# Editing a minibinder against the orange carotenoid-binding protein

Arginine, long and positively charged, is the most conspicuous residue on this patch of the cyanobacterial orange carotenoid-binding protein, where it lies among polar and hydrophobic neighbors. A 71-residue helical minibinder faces the patch.

Target sequence: MVATSNQNLISTPVEAVDTAITQFQQLTTDDQLAALWFIYLQTGKAITPAAPGAARLQLAEGLLNQVKAMSHQEQLQFMRNLVEKVNTPETRAYGVLSANTKLAFWYRLAQWMEDGTVIPMPYGYRMSEKGTQTLAKIEWLEFNQQITILRRIVVDMGVDPLA

Starting binder: MSKIAYLFKKLEKAMRLYKNGEISKKEVEKKLRELEDEAKEEFEKPGSSISQEDYDKFENQIWLDEINLPN

Structure prediction before any mutation:
Amino acid sequence: MVATSNQNLISTPVEAVDTAITQFQQLTTDDQLAALWFIYLQTGKAITPAAPGAARLQLAEGLLNQVKAMSHQEQLQFMRNLVEKVNTPETRAYGVLSANTKLAFWYRLAQWMEDGTVIPMPYGYRMSEKGTQTLAKIEWLEFNQQITILRRIVVDMGVDPLA
Amino acid sequence: MSKIAYLFKKLEKAMRLYKNGEISKKEVEKKLRELEDEAKEEFEKPGSSISQEDYDKFENQIWLDEINLPN
């Protein structure tokens, strides 16, 4: 609970992150996916292309190979299912990954969207006004806050069978 | 020294040993996962001295170090 006058008038870094995530989660599924893509583009400049062959991606290798083998329309539906928490074998396979493995998984998917291995961002997609405002808010935050937001968003996706 | 500062120093040492050729990629990857587990355990302890902000910064740094390791 935010205190009243002359107390906590300035949002803390944690509160700014929580606010951005709450606003993001109110967006439509496709606006969420579009916003994730644009945040990736912004943060990817600092996450250089030293190829992401980290052992962490090997923990998700089976699922990544399954997604790579899907058609583009199936890949889009899979990403929508993650956001909407539709219970499928694939969203459960995602759900058991650790937080940092989920983040690496999305980093690899975004790289594959750049080269067309995964369905690219649709050329004519138009984000809602609310989505544009949410993205702008996130873009004003610090790099560490943006990475934290990405981690929290991707952790919330999918179906954790142990939850 | 705070618990989080100690964790950052362990991370810096692990990365330095790898960059100096003193430990292999496989060894530094193992150390990074152990540090991730240690940080999570310390943060989740009742009465933890680690703030959410510091924990997030540590998690970000360890993820960045790991994902940027060469193949």
């Amino acid at each position: 609970m935010v205190a009243t006058s002359n107390q906590n008038l300035i949002s803390t870094p944690v509160e700014a992150v929580d606010t951005a995530i709450t606003q993001f989660q109110q967006l439509t599924t496709d606006d969420q996916l579009a916003a994730l893509w644009f945040i990736y583009l912004q943060t990817g400049k600092a996450i250089t292309p030293a190829a992401p062959g980290a052992a962490r991606l090997q923990l998700a290798e089976g699922l990544l190979n399954q997604v790579k083998a899907m058609s583009h329309q199936e890949q889009l539906q899979f990403m929508r299912n993650l956001v909407e928490k539709v219970n499928t074998p694939e969203t459960r396979a995602y759900g058991v990954l650790s937080a940092n493995t989920k983040l690496a998984f999305w980093y690899r998917l975004a790289q594959w969207m750049e080269d067309g291995t995964v369905i690219p961002m649709p050329y004519g997609y138009r984000m809602s006004e609310k989505g544009t405002q949410t993205l702008a808010k996130i873009e004003w935050l610090e790099f560490n806050q943006q990475i934290t937001i990405l981690r929290r968003i991707v952790v919330d996706m999918g179906v954790d069978p142990l939850a | 020294m705070s618990k989080i500062a100690y964790l950052f120093k362990k991370l810096e040492k692990a990365m330095r040993l790898y960059k100096n050729g003193e430990i292999s990629k496989k060894e530094v990857e193992k150390k990074l996962r152990e540090l991730e587990d240690e940080a999570k355990e310390e943060f989740e302890k009742p009465g933890s001295s680690i703030s959410q902000e510091d924990y997030d910064k540590f998690e970000n740094q360890i993820w960045l170090d790991e994902i940027n390791l060469p193949n």

Nothing here is measured in a lab: the structures are computed, and each outcome is read from the predicted interface. Every round edits the incumbent, the best design so far. Residues belong to the binder unless marked as the target's.

## Round 1: p.Gln52Phe + p.Glu59Lys

On helix 3, Gln52 rests against target Val14, and Glu59 hydrogen-bonds with target Asn100 and, through backbone, Arg151. Where does this variant stand relative to the incumbent?

Behind it, in predicted binding. Phe52 finds no lasting partner, and Lys59 only grazes target Arg151, perhaps repelled by its charge. Glu36 also loses its salt bridge to target Arg56.

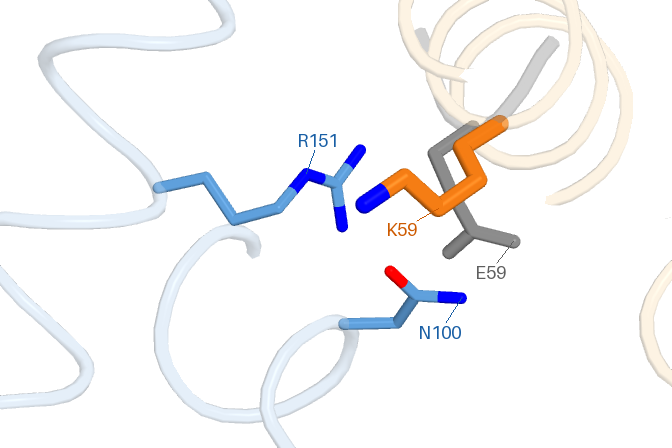
The p.Glu59Lys edit near target Asn100 and Arg151, with the old side chain gray, the new one orange and target residues blue. Here and below, any dashes link polar atoms that lie close in one sampled model; the text goes by what most predictions agree on, which may be fewer bonds.

## Round 2: p.Arg33Phe + p.Glu66Asp

Arg33, on helix 2, brushes target Ala55 and Arg56, while Glu66, on helix 3, forms a salt bridge with that arginine. Does binding go up, down or stay flat?

Up, the model predicts, and this becomes the incumbent. Phe33 lies against target Ala55, Arg56 and Leu59, and the shorter Asp66 keeps the bridge. Trading a like charge for hydrophobic packing plausibly helps, though the edits are not separated.

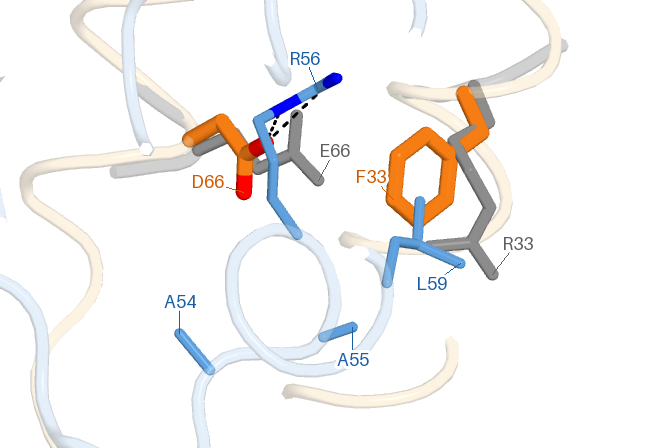
The p.Arg33Phe and p.Glu66Asp edits with target Ala55, Arg56 and Leu59.

## Round 3: p.Glu36Gln + p.Glu59Asp

Glu36, on helix 2, pairs with target Arg56 and touches Asn100. Glu59 hydrogen-bonds with target Asn100 and Arg151. Does the binder hold the target better with these edits?

No, it is predicted to bind far worse. Neutral Gln36 reduces the salt bridge to a hydrogen bond. Asp59 gains a bridge to target Arg151, so charge pairs may not be interchangeable across this site.

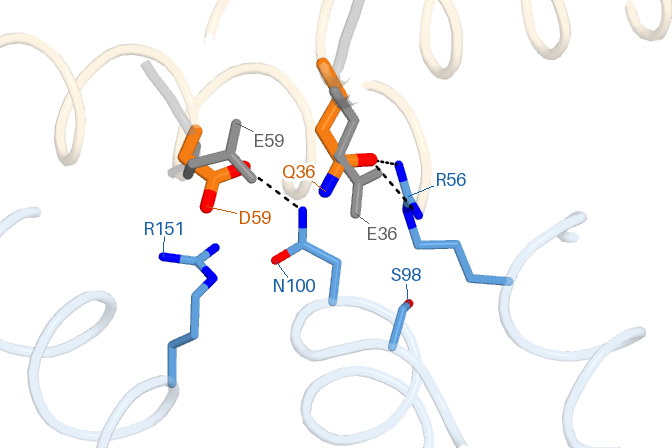
The p.Glu36Gln and p.Glu59Asp edits with target Arg56, Asn100 and Arg151.

## Round 4: p.Glu59Met + p.Leu64Met

Glu59 still meets target Asn100 and Arg151, and Leu64, further along helix 3, leans on target Phe143. What is the outcome?

A predicted improvement, and both edits carry forward. Met59 packs against target Arg151 and has backbone hydrogen bonds with it and target Asn100. Met64 stays on target Phe143. Methionine may suit the hydrocarbon stem of the arginine, although either edit could be responsible.

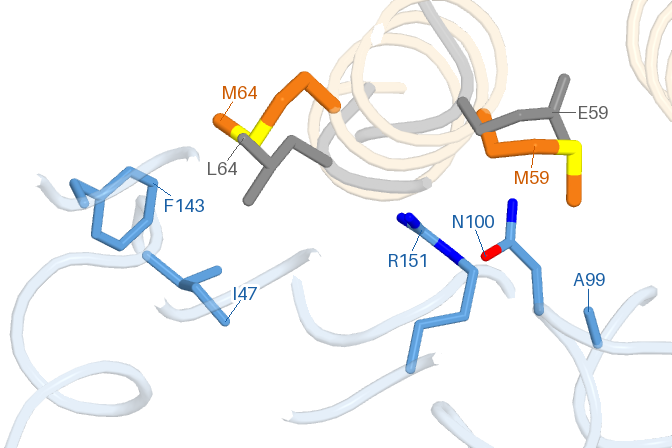
The p.Glu59Met and p.Leu64Met edits with target Asn100, Phe143 and Arg151.

## Round 5: p.Gln52Glu + p.Met59Lys

Gln52 now lies against target Arg152, and Met59 against target Arg151. How does this variant compare with the incumbent?

It falls far behind in the prediction. Glu52 gains a salt bridge to target Arg152, but Lys59 brings positive charge close to target Arg151, and Glu36 loses its contacts with target Ser98 and Asn100. Repulsion may outweigh the new bridge.

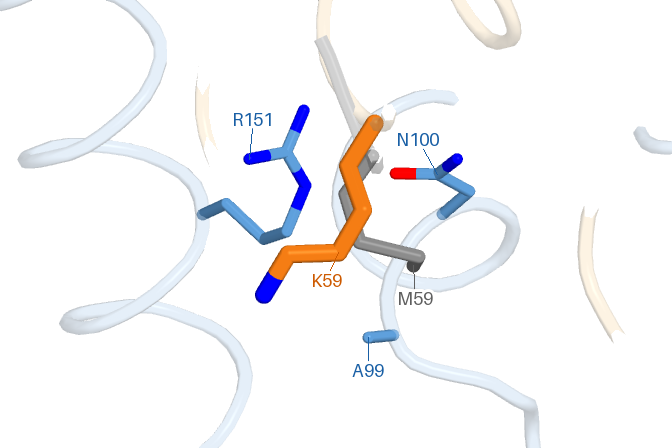
The p.Met59Lys edit with target Ala99, Asn100 and Arg151.

## Round 6: p.Glu29Trp + p.Asp56Val

Glu29, on helix 2, touches target Ala55. Asp56, on helix 3, sits against target Thr148 and pairs with Arg152. Up, down or flat?

Predicted binding goes sharply down. The model cannot place the binder reliably, so there are no new contacts to read. Valine's inability to form the salt bridge and tryptophan's bulk are both possible causes.

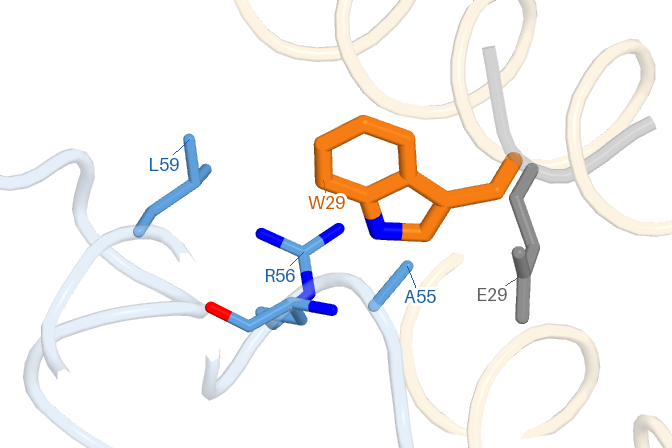
The p.Glu29Trp edit with target Ala55, Arg56 and Leu59.

## Round 7: p.Phe33Ser + p.Asn71Asp

Phe33 covers target Ala55, Arg56 and Leu59, while Asn71, in the terminal loop, skims target Ala50 and Ala51. Is binding any better?

No, the modelled binding is much worse. Neither new residue keeps a stable contact. Serine is probably too small and polar to replace the ring, and the asparagine had little contact to lose.

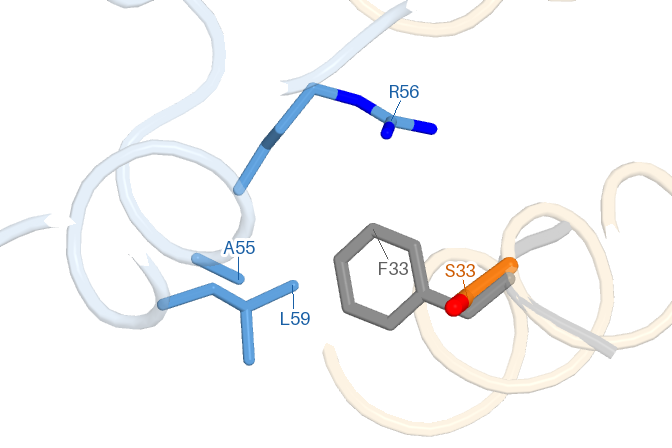
The p.Phe33Ser edit with target Ala55, Arg56 and Leu59.

## Round 8: p.Glu29Ile + p.Gln52Lys

Glu29 rests on target Ala55, and Gln52 on target Arg152. What happens to binding?

A large reduction is predicted. Ile29 still touches the alanine. Lys52 reaches target Asp18 for a salt bridge but stays next to target Arg152, a like charge. That repulsion, or the loss of the acid at 29, could be the cost.

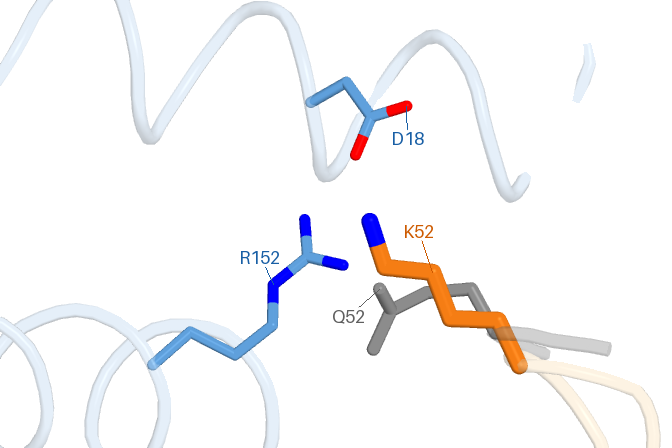
The p.Gln52Lys edit with target Asp18 and Arg152.

## Round 9: p.Lys40Glu + p.Ile62Val

Lys40, on helix 2, has no regular target partner, and Ile62, on helix 3, just brushes target Arg56 and Asn100. Where does the variant stand?

Ahead in predicted binding, so it becomes the incumbent. Glu40 grazes target Ser98 and Ala99, Val62 makes no lasting contact, and Glu36 rearranges its hydrogen bonding around target Asn100. These contacts explain little, though a more negative binder may suit the target's arginines.

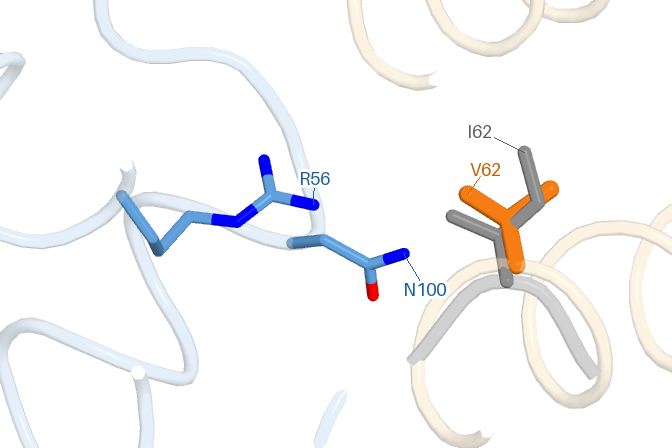
The p.Ile62Val edit with target Arg56 and Asn100.

## Round 10: p.Met59Glu + p.Trp63Phe

Met59 lies along target Arg151, and Trp63, on helix 3, nestles among target Pro52, Asn100, Leu103 and Ala104. Which way does binding move?

Down, by the model's estimate. Glu59 keeps the backbone hydrogen bonds but not the packing. Phe63 exchanges target Pro52 for Tyr107 and retains the rest. Lost packing at 59 or the smaller ring could account for the drop.

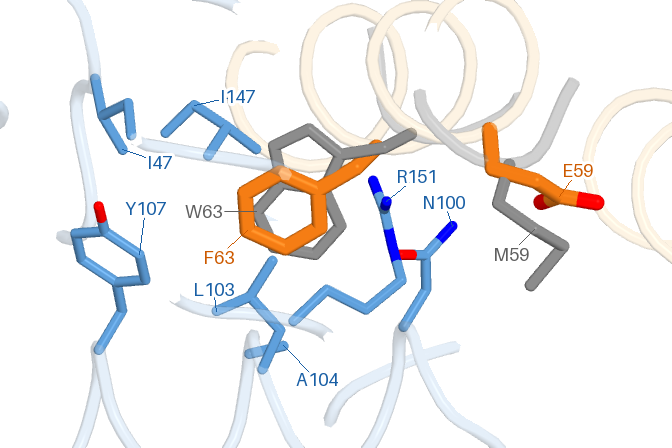
The p.Met59Glu and p.Trp63Phe edits with target Asn100, Leu103, Ala104, Tyr107 and Arg151.

## Round 11: p.Phe33Arg + p.Glu36Gln

Phe33 and Glu36 both engage target Arg56, by packing and by a salt bridge respectively. Do these edits make a better binder?

No, a far worse one in the prediction. Arg33 has no stable contact, and Gln36 retains only a hydrogen bond to target Asn100. Helix 2 thus lets go of target Arg56, a likely reason for the fall.

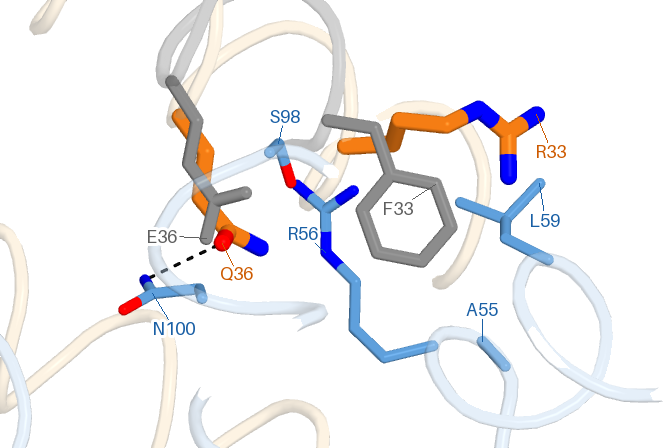
The p.Phe33Arg and p.Glu36Gln edits with target Ala55, Arg56, Leu59 and Asn100.

## Round 12: p.Phe33Arg + p.Met64Leu

Both edits restore starting residues, where Phe33 covers target Ala55, Arg56 and Leu59 and Met64 touches target Phe143. What is the result?

A steep reduction in computed binding. Leu64 still meets target Phe143, whereas Arg33 hardly reaches target Ala55 and Arg56. Met59 also slips off target Arg151. The missing phenylalanine is the likelier cause.

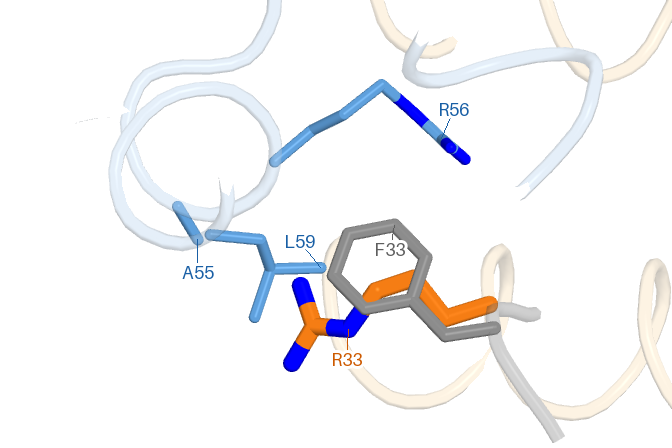
The p.Phe33Arg edit with target Ala55, Arg56 and Leu59.

## Round 13: p.Glu36Asp + p.Asp66Ser

Glu36 and Asp66 each form a salt bridge with target Arg56, from different helices. Is the variant ahead, behind or level?

Behind, as modelled. Asp36 preserves the bridge and the contacts with target Asn100, but Ser66 offers the arginine only a hydrogen bond. Losing that charge may matter, though the shorter reach at 36 cannot be excluded.

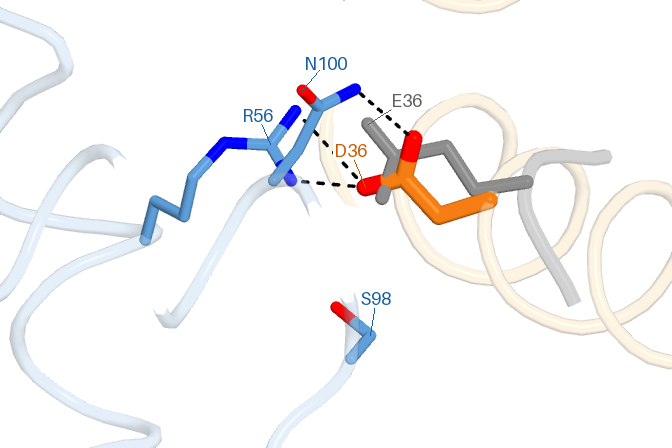
The p.Glu36Asp edit with target Arg56, Ser98 and Asn100.

## Round 14: p.Asp37Lys + p.Met59Arg

Asp37, on helix 2, skims target Ser98, and Met59 packs against target Arg151. Does binding rise, fall or hold?

It is predicted to fall a long way. Lys37 has no steady partner, and Arg59 sets its charge beside target Arg151 while losing the backbone hydrogen bonds. The binder shifts, and Phe33 leaves target Ala55 and Leu59. Repulsion is again a plausible cause.

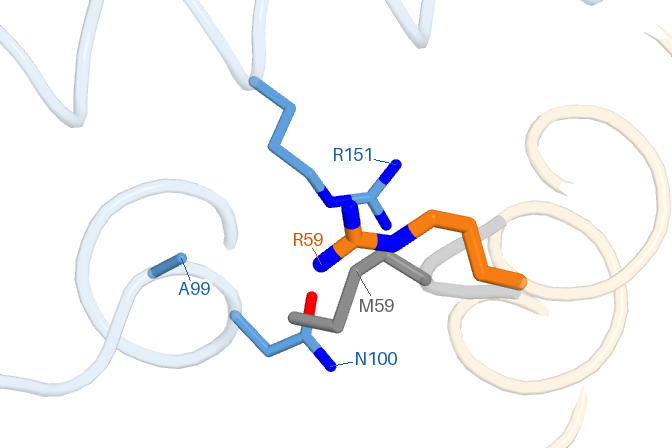
The p.Met59Arg edit with target Ala99, Asn100 and Arg151.

## Round 15: p.Asp37Glu + p.Asn71Ala

Asp37 lightly touches target Ser98, and Asn71 now has no consistent contact. Does the binder do better with these edits?

No, worse in the model. Glu37 loses that light touch, and Ala71 grazes target Ala50. Phe33 also comes away from target Ala55 and Arg56, which may matter more, but the contacts do not show why it does so.

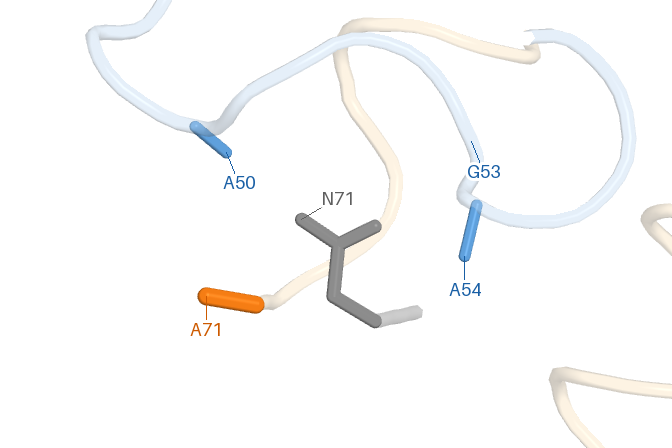
The p.Asn71Ala edit with target Ala50, Gly53 and Ala54.

## Round 16: p.Phe33Leu + p.Glu36Phe

Phe33 packs around target Arg56, while Glu36 pairs with that arginine and hydrogen-bonds to target Asn100. What becomes of binding?

A large predicted reduction, with no trustworthy placement of the binder. Phenylalanine at 36 cannot supply either polar interaction, and leucine at 33 lacks the flat ring. Either loss could be responsible.

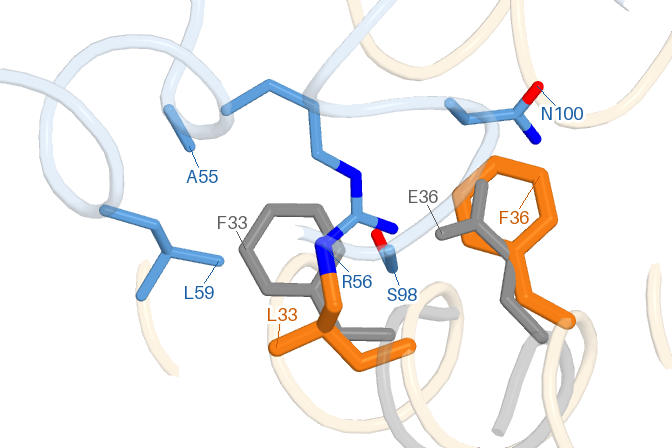
The p.Phe33Leu and p.Glu36Phe edits with target Ala55, Arg56, Leu59 and Asn100.

## Round 17: p.Asn60Glu + p.Met64Tyr

Asn60, on helix 3, hydrogen-bonds to target Thr148, Arg151 and the backbone of Asn144, and touches target Ile147. Met64 rests on target Phe143. How does this variant place against the incumbent?

Far behind in predicted binding. Glu60 merely leans on target Asn144, and Tyr64 scarcely reaches target Phe143, Asn144 and Ile147. Glutamate is longer and, unlike asparagine's amide, its carboxylate cannot donate a hydrogen bond, which probably undoes the network. Tyrosine may also fit poorly.

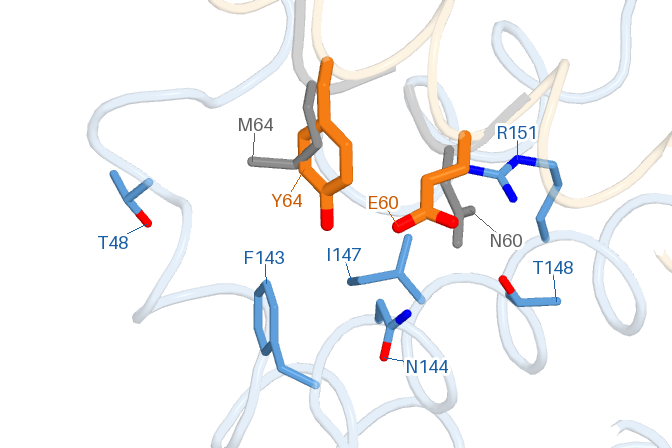
The p.Asn60Glu and p.Met64Tyr edits with target Phe143, Asn144, Ile147, Thr148 and Arg151.

## Round 18: p.Phe33His + p.Glu53Lys

Phe33 lies on target Ala55, Arg56 and Leu59, and Glu53, on helix 3, touches target Val14. Is the effect up, down or flat?

Down by a wide margin, the model predicts. His33 keeps the same partners, and Lys53 only brushes target Val14, so the contacts hardly explain the size of the loss. A more polar ring or the charge reversal may contribute.

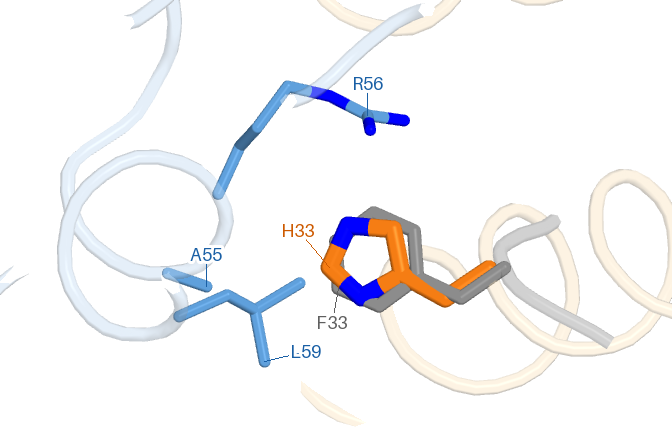
The p.Phe33His edit with target Ala55, Arg56 and Leu59.

## The best design

The incumbent from round 9 is best overall, with a confidently modelled interface and far better predicted binding than the start. It carries p.Arg33Phe + p.Lys40Glu + p.Glu59Met + p.Ile62Val + p.Leu64Met + p.Glu66Asp.

Final binder: MSKIAYLFKKLEKAMRLYKNGEISKKEVEKKLFELEDEAEEEFEKPGSSISQEDYDKFMNQVWMDDINLPN

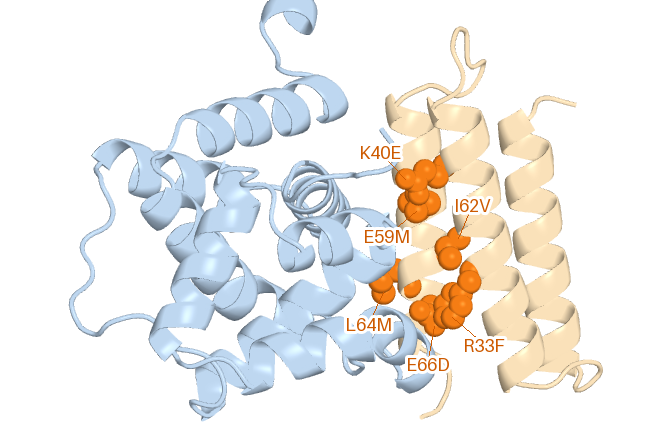
The final complex, with the target pale blue, the binder pale orange and side chains that differ from the start as orange spheres.

## What this target wants

Because edits come in pairs, single-position preferences are inferences. Around target Arg56, the predictions favor phenylalanine at binder position 33, which also covers target Ala55 and Leu59, and acids at 36 and 66.

Along helix 3, they favor keeping Asp56 paired with target Arg152, methionine at 59 against target Arg151, and the compact amide of Asn60 bonded to target Asn144, Thr148 and Arg151. Hydrophobic packing comes from Trp63 against target Leu103 and Ala104, and from a nonpolar chain such as Met64 on target Phe143.

The predictions disfavor positive charge beside the target's arginines, particularly at binder positions 33, 52 and 59, and the removal of acids already paired with them. A new salt bridge is no guarantee of progress: the variants that add one at 52 or 59 are all predicted to bind far worse.